# Side-chain substitutions in a nanobody against a STAS-like domain

The starting design was a 120-residue nanobody modelled against a STAS-like domain-containing protein from Bacillota.

Target sequence: MKVVKLIFDKSQTRLAGFPYGETTYREQVKPIYDKISDENEQVKLVFPNQIEKVASSFVQGFFSELINSIGYEKIEERFIIESSNEKLTARIQENIY

Starting nanobody: QVQLQESGGGLVQAGGSLRLSCAASGSTSRILIMGWYRQAPGKEREFVAGITRRGIPYYADSVKGRFTISRDNDTVYLQMNSLKPEDTAVYYCAAKLPSYSPGVNLTTYWGQGTQVTVSS

In silico complex, binder last:
């Protein structure tokens, strides 16, 4: 399992915007994900504790390349969401699908 | 808790069609994905088709162009056309919800399964 600890400005408590989601994936996740040779190895995405809300637009932008390349079934199998609390984690998951 | 009730399986000749149905009940407002898996004798259960809560269908490569998944509220359908003997399996409805357990992906609830048999 690879762990990607997402980095945002400490003053940011809310994530929104489709292009911001795309850029976050491309800069912070894609360099790690593209080097994984084991198709069964999972990636844990860790949202830092100061993040309190994640808008659907950000989540859709973040996952857009993955949706197009590997699809929803593989996203569910390979990506684990972790955040400051279980309700936020569930809301991020809700916004993927 | 979510309960799933499947129907529509049966015996059909190759080239034929069947339509499977699955009705979800219980705490259905949190369902993110409904879908179908199948398991043939001596094989592992495999993904067939899914539909997201936003209504986006997606399919295993082996069924693309032959099977269509659709959703009406808490009922999901699988229209299976151009059936082949290789499609013979027990078909399971699945509903996937957010997990509140740390480090766990979606929670999956399963139906009882319905037999589909395609004779040549």
């Amino acid at each position: 399992m690879k762990v990607v600890k997402l980095i945002f400005d400490k003053s940011q408590t809310r994530l929104a915007g489709f292009p911001y989601g795309e850029t976050t994936y491309r800069e912070q996740v894609k360099p790690i994900y593209d080097k994984i040779s084991d198709e069964n190895e999972q990636v844990k995405l860790v949202f830092p504790n100061q993040i309190e809300k994640v808008a659907s637009s950000f989540v859709q932008g973040f996952f857009s390349e993955l949706i197009n390349s590997i699809g929803y079934e593989k996203i569910e199998e390979r990506f684990i969401i972790e955040s400051s609390n279980e309700k936020l984690t569930a809301r991020i998951q809700e916004n993927i699908y | 808790q979510v309960q799933l009730q499947e129907s529509g399986g049966g015996l059909v000749q190759a080239g034929g069609s069947l339509r499977l149905s699955c009705a979800a009940s219980g705490s259905t407002s949190r369902i993110l994905i409904m879908g179908w898996y199948r398991q043939a004798p001596g094989k592992e259960r495999e993904f067939v088709a899914g539909i997201t809560r936003r209504g986006i269908p997606y399919y295993a490569d082996s069924v693309k162009g032959r099977f269509t998944i659709s959703r009406d509220n808490d009922t999901v359908y699988l229209q299976m056309n151009s059936l082949k003997p290789e499609d013979t399996a027990v078909y399971y409805c699945a509903a996937k919800l957010p997990s509140y357990s740390p480090g766990v992906n979606l929670t999956t609830y399963w139906g009882q399964g319905t037999q589909v048999t395609v004779s040549s």

Numbering is sequential along each chain. The nanobody sat on a largely helical surface, with CDR1 and CDR2 gathered around target Y72 and Y97. In CDR3, K96 formed a salt bridge with target E76, P98 and Y100 rested on target A90, and L106 lay against target E76, Q93 and Y97.

All structures and changes in binding were computed, and none was checked by experiment.

## K96→N and N105→H

When K96→N and N105→H were put into CDR3, predicted affinity fell sharply. H105 added contacts with target Q42 and E77, while N96 reduced the salt bridge with target E76 to a hydrogen bond. Losing a positive charge beside this acidic patch may have outweighed the gains.

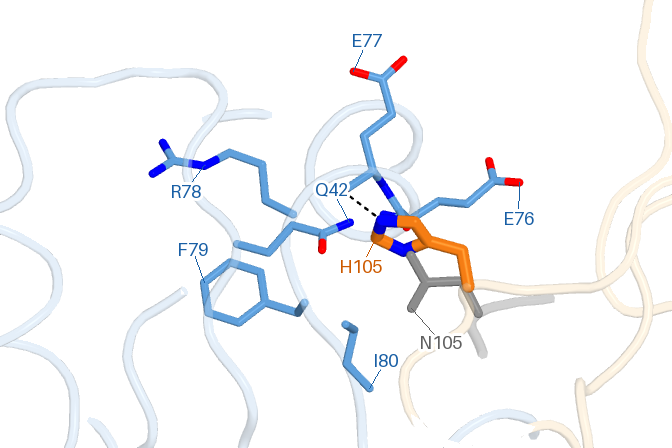
N105→H near target Q42, E76 and E77, with the old side chain gray, the new one orange and target residues blue. In every panel, a dashed line is a polar contact in that particular model; the discussion ignores those that don't recur across predictions.

## L32→Y and T52→V

The L32→Y, T52→V mutant was a much weaker predicted binder than the starting design. V52 lost threonine's hydrogen bond to the target Y97 backbone. Y32 kept leucine's packing and reached the target A90 backbone, but neighbouring contacts shifted, possibly to accommodate the ring.

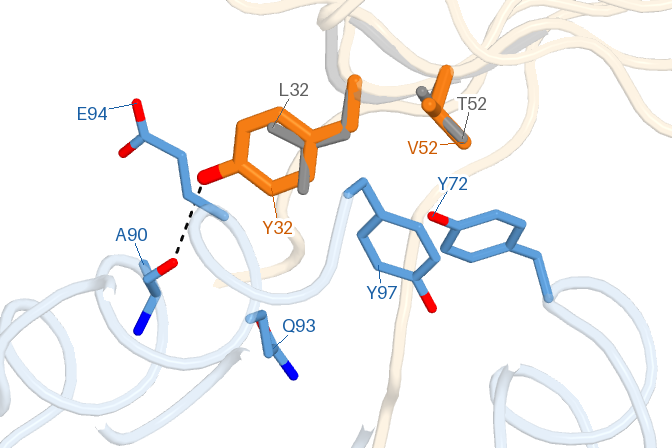
L32→Y and T52→V with target Y72, A90 and Y97.

## Y58→L and L106→M

Carrying Y58→L and L106→M, the nanobody was predicted to bind far worse than the starting design. Y58 had covered target Y72 and E73, and L106 had bridged two target helices. The mutant could not be placed reliably, so its contacts offered no explanation.

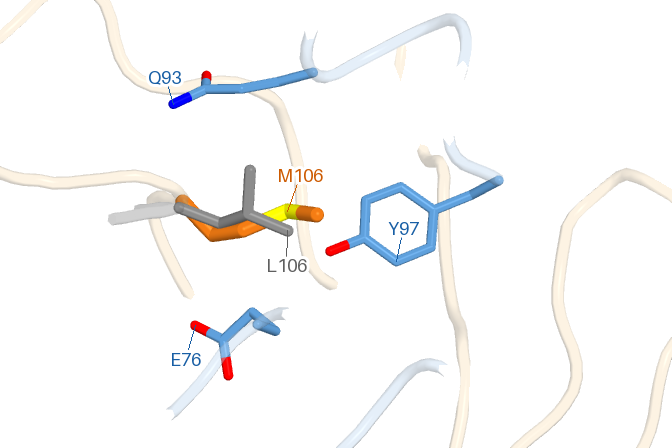
L106→M with target E76, Q93 and Y97.

## Y58→F and P102→R

With Y58→F and P102→R introduced, predicted affinity rose, and this mutant became the working design. F58 kept an aromatic ring against target Y72 and E73 without the hydroxyl. Neither residue at CDR3 position 102 touched the target consistently, leaving the source of the gain unclear.

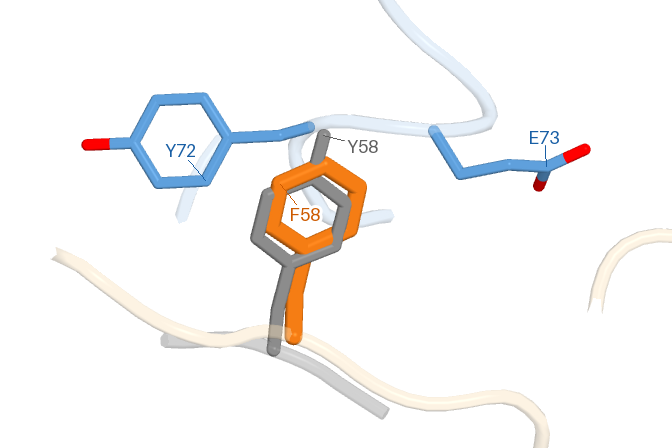
Y58→F beside target Y72 and E73.

## R30→M and R53→Y

The R30→M, R53→Y mutant was about level with the working design in predicted binding and was not kept. Position 30 gave up only a glancing contact with target A90. Y53 preserved the hydrogen bond to the target E94 backbone and added packing on target Y97. Neither arginine seemed essential here.

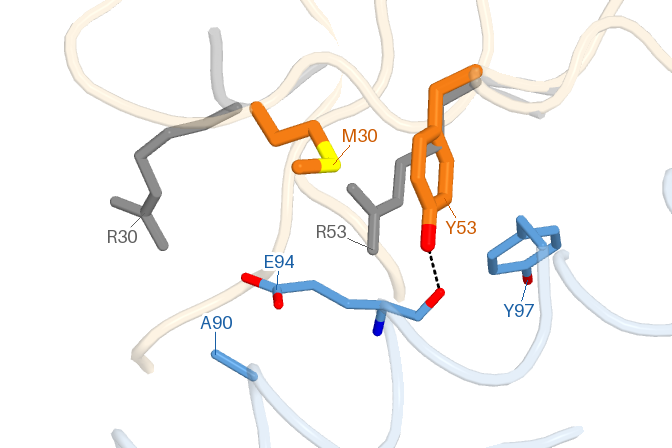
R30→M and R53→Y with target A90, E94 and Y97.

## F58→V and L106→I

Bearing F58→V and L106→I, the nanobody bound far worse than the working design in the model. The smaller V58 no longer reached target E73, and I106 lost target Q93 and Y97. New hydrogen bonds elsewhere apparently could not replace that packing.

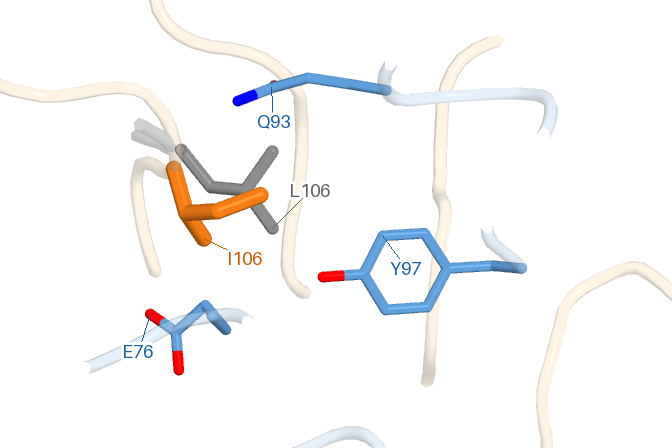
L106→I with target E76, Q93 and Y97.

## I33→R and L106→P

Introducing I33→R and L106→P lowered computed affinity steeply. R33 exchanged packing on target E76 for a salt bridge, while P106 lost target Y97. Proline's short reach and constrained backbone may have suited the site poorly, though a charge at position 33 could also have been costly.

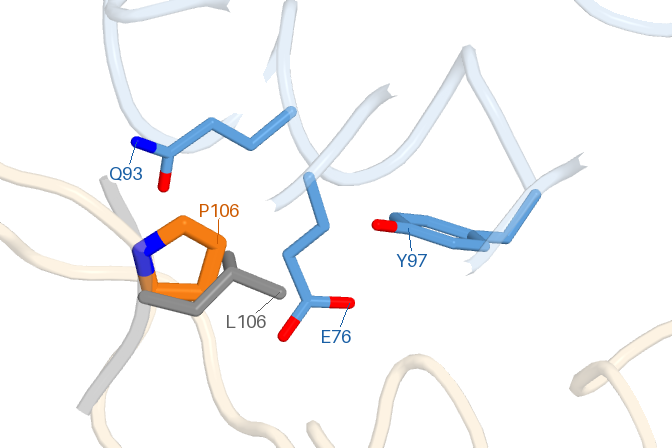
L106→P with target E76, Q93 and Y97.

## P98→K and L106→I

The P98→K, L106→I mutant was predicted to be much weaker than the working design. K98 left target A90 for a salt bridge with target E94, and both I106 and binder L32 lost target Q93. Isoleucine branches closer to the backbone than leucine and may have fitted less well, while removing proline may have loosened CDR3.

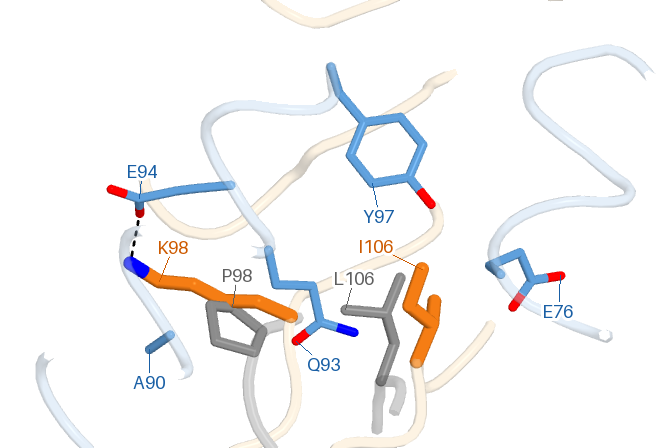
P98→K and L106→I with target E76, A90, Q93, E94 and Y97.

## I33→F and R53→I

With I33→F and R53→I, the nanobody was expected to bind worse than the working design. F33 touched target E76 and Y97, as isoleucine had. I53 lost the hydrogen bond to the target E94 backbone and only grazed target Y97. Either that loss or the bulk at position 33 could have been responsible.

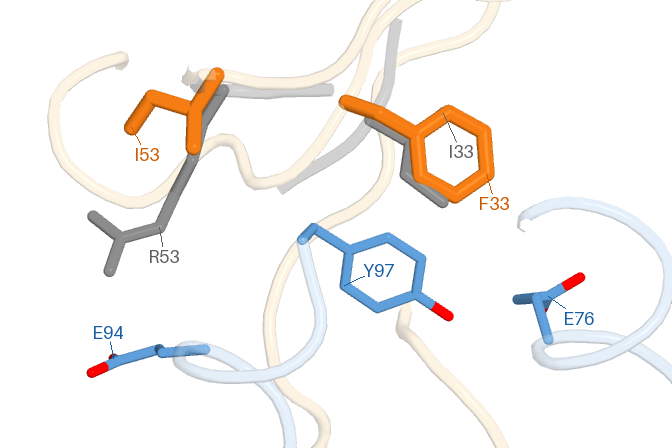
I33→F and R53→I with target E76, E94 and Y97.

## I33→F and I56→M

When I33→F was paired with I56→M, predicted affinity fell. Both positions kept their partners, with M56 still on target Y72, so the contacts did not explain the decline. Phenylalanine at position 33 was now common to two weaker mutants, suggesting crowding, but it was never tested alone.

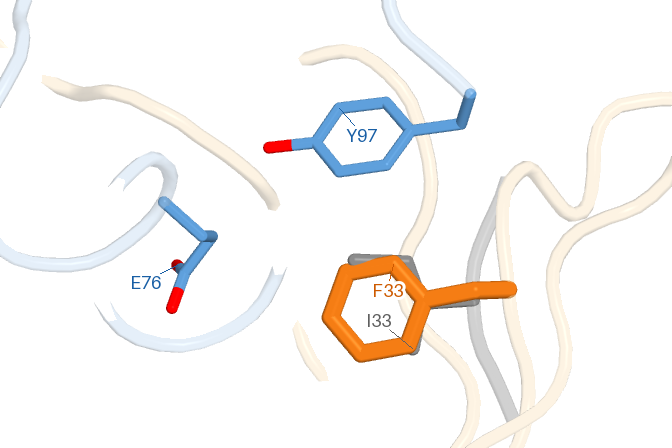
I33→F beside target E76 and Y97.

## T52→I

The T52→I mutant was much like the working design in predicted binding and was set aside. Isoleucine stayed against target Y72 and Y97 but lost the hydrogen bond to the Y97 backbone. That bond appeared dispensable, or was offset by a new one from binder R54 to the target N95 backbone.

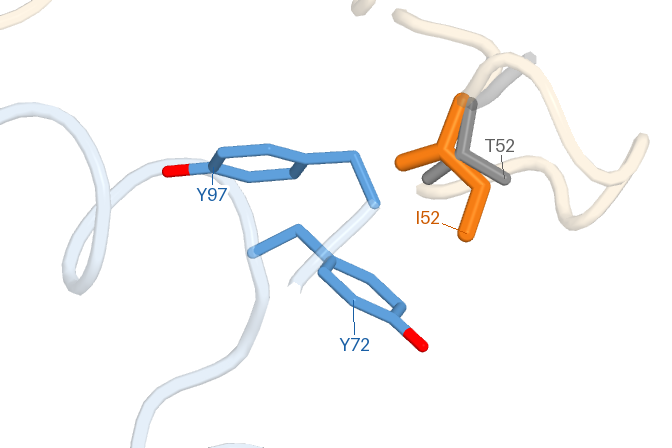
T52→I beside target Y72 and Y97.

## T52→R and R54→G

Carrying T52→R and R54→G, the nanobody was modelled to bind far worse than the working design. R52 hydrogen-bonded to target Y72 and the Y97 backbone. However, G54 lost arginine's packing and hydrogen bond at target Y97, and binder I56 came off target Y72. CDR2 probably covered the two tyrosines less effectively.

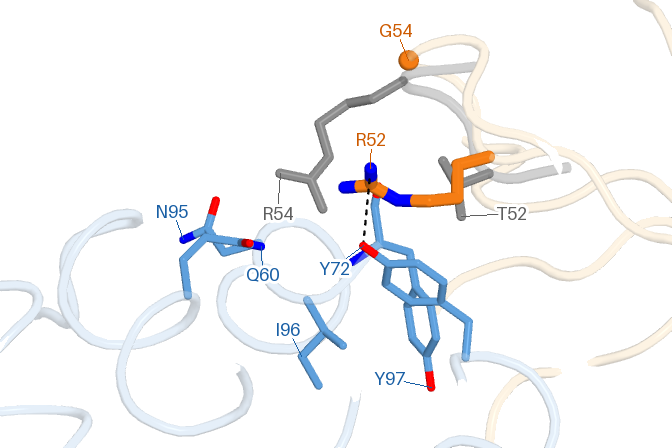
T52→R and R54→G with target Q60, Y72 and Y97.

## N105→R

Putting in N105→R raised predicted affinity, and the substitution was carried forward. In the working design, N105 had contacted target F79, I80 and Q93. Arginine instead formed a salt bridge with target E76 and lay along target E77, while binder R102 gained contacts with target S83 and N85. A long, positive side chain plausibly complemented the adjacent glutamates.

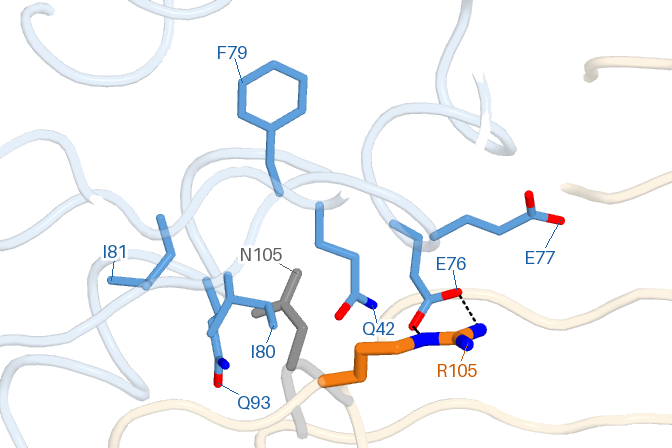
N105→R with target E76, E77, F79, I80 and Q93.

## T52→I and Y100→V

The T52→I, Y100→V mutant was a stronger predicted binder than the working design and replaced it. I52 again kept its packing and lost its hydrogen bond. V100 only brushed target E86, where tyrosine had covered target E86 and A90, but binder S99 gained a hydrogen bond to target Q93 and binder R102 reached target E82. Since T52→I alone had been neutral, albeit in an earlier background, the smaller residue at position 100 may have helped CDR3 settle.

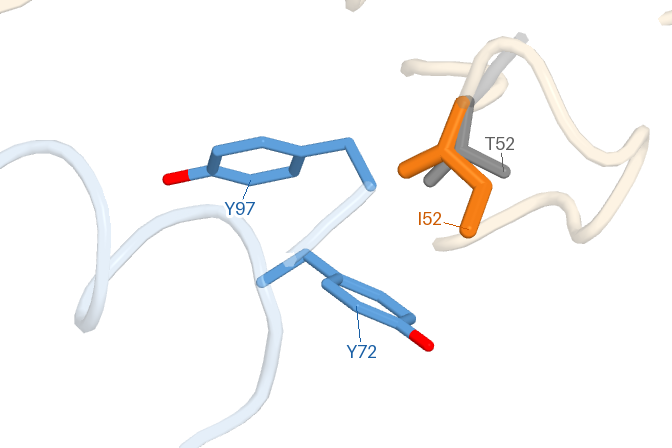
T52→I with target Y72 and Y97.

## P98→L

With P98→L, the nanobody was predicted to bind far worse than the working design. Leucine kept target A90 and E94 and added target Q93. Yet in CDR1, R30 lost its salt bridge to target E94, L32 lost target Q93, and I33 lost target E76. The larger, more flexible residue seemingly gained contact at its neighbours' expense.

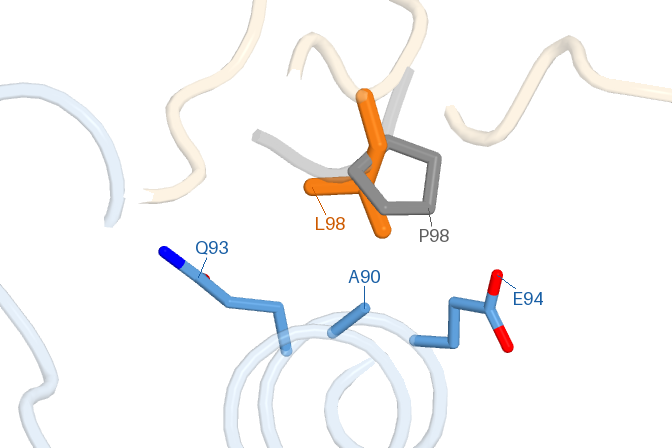
P98→L with target A90, Q93 and E94.

## R105→P and L106→S

When R105→P and L106→S were introduced, computed affinity dropped sharply. P105 forfeited the salt bridge with target E76. S106 hydrogen-bonded to that glutamate but gave up all of leucine's packing. The combined loss of charge pairing and nonpolar surface was the likely cause.

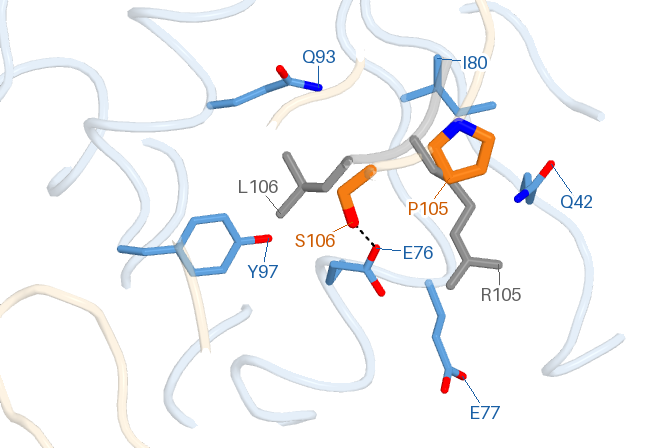
R105→P and L106→S with target E76, E77, Q93 and Y97.

## The final design

The best design carried T52→I, Y58→F, Y100→V, P102→R and N105→R. It had a confidently modelled interface and was predicted to bind far better than the start.

Final nanobody: QVQLQESGGGLVQAGGSLRLSCAASGSTSRILIMGWYRQAPGKEREFVAGIIRRGIPFYADSVKGRFTISRDNDTVYLQMNSLKPEDTAVYYCAAKLPSVSRGVRLTTYWGQGTQVTVSS

Binder R102, initially without a steady partner, now formed a salt bridge with target E82, and binder G103 made a backbone-to-backbone hydrogen bond with target I81.

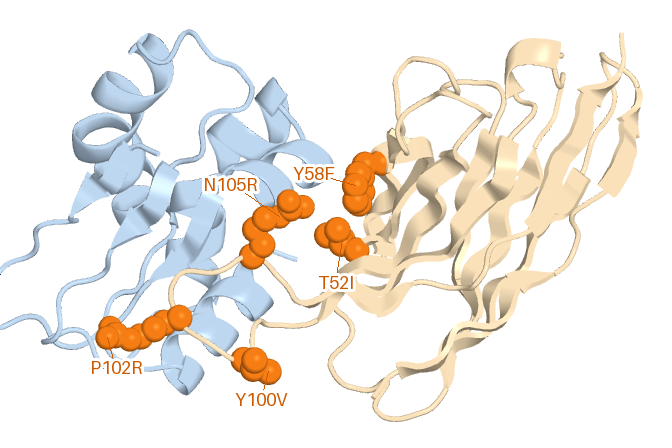
The final complex, with the target pale blue, the nanobody pale orange and the substituted side chains as orange spheres.

## What the target wants from a binder

The predictions favored nonpolar cover over target Y72 and Y97, supplied by binder L32, I33, I52, I56, F58 and L106, with R54 holding the target Y97 backbone. They also favored positive side chains facing the surrounding glutamates: binder K96 and R105 at target E76, and R102 at target E82. Of these, only R105 was tested alone. Within CDR3, proline was preferred to leucine at position 98, and valine sufficed at 100.

Every mutant that replaced binder L106 was predicted to be far weaker, although each carried a second substitution. With the same caveat, the predictions disfavored larger residues at binder positions 32 and 33, loss of the ring at 58, and removal of R54 or K96. An added hydrogen bond or salt bridge often failed to compensate for disturbed packing around target Q93 and Y97.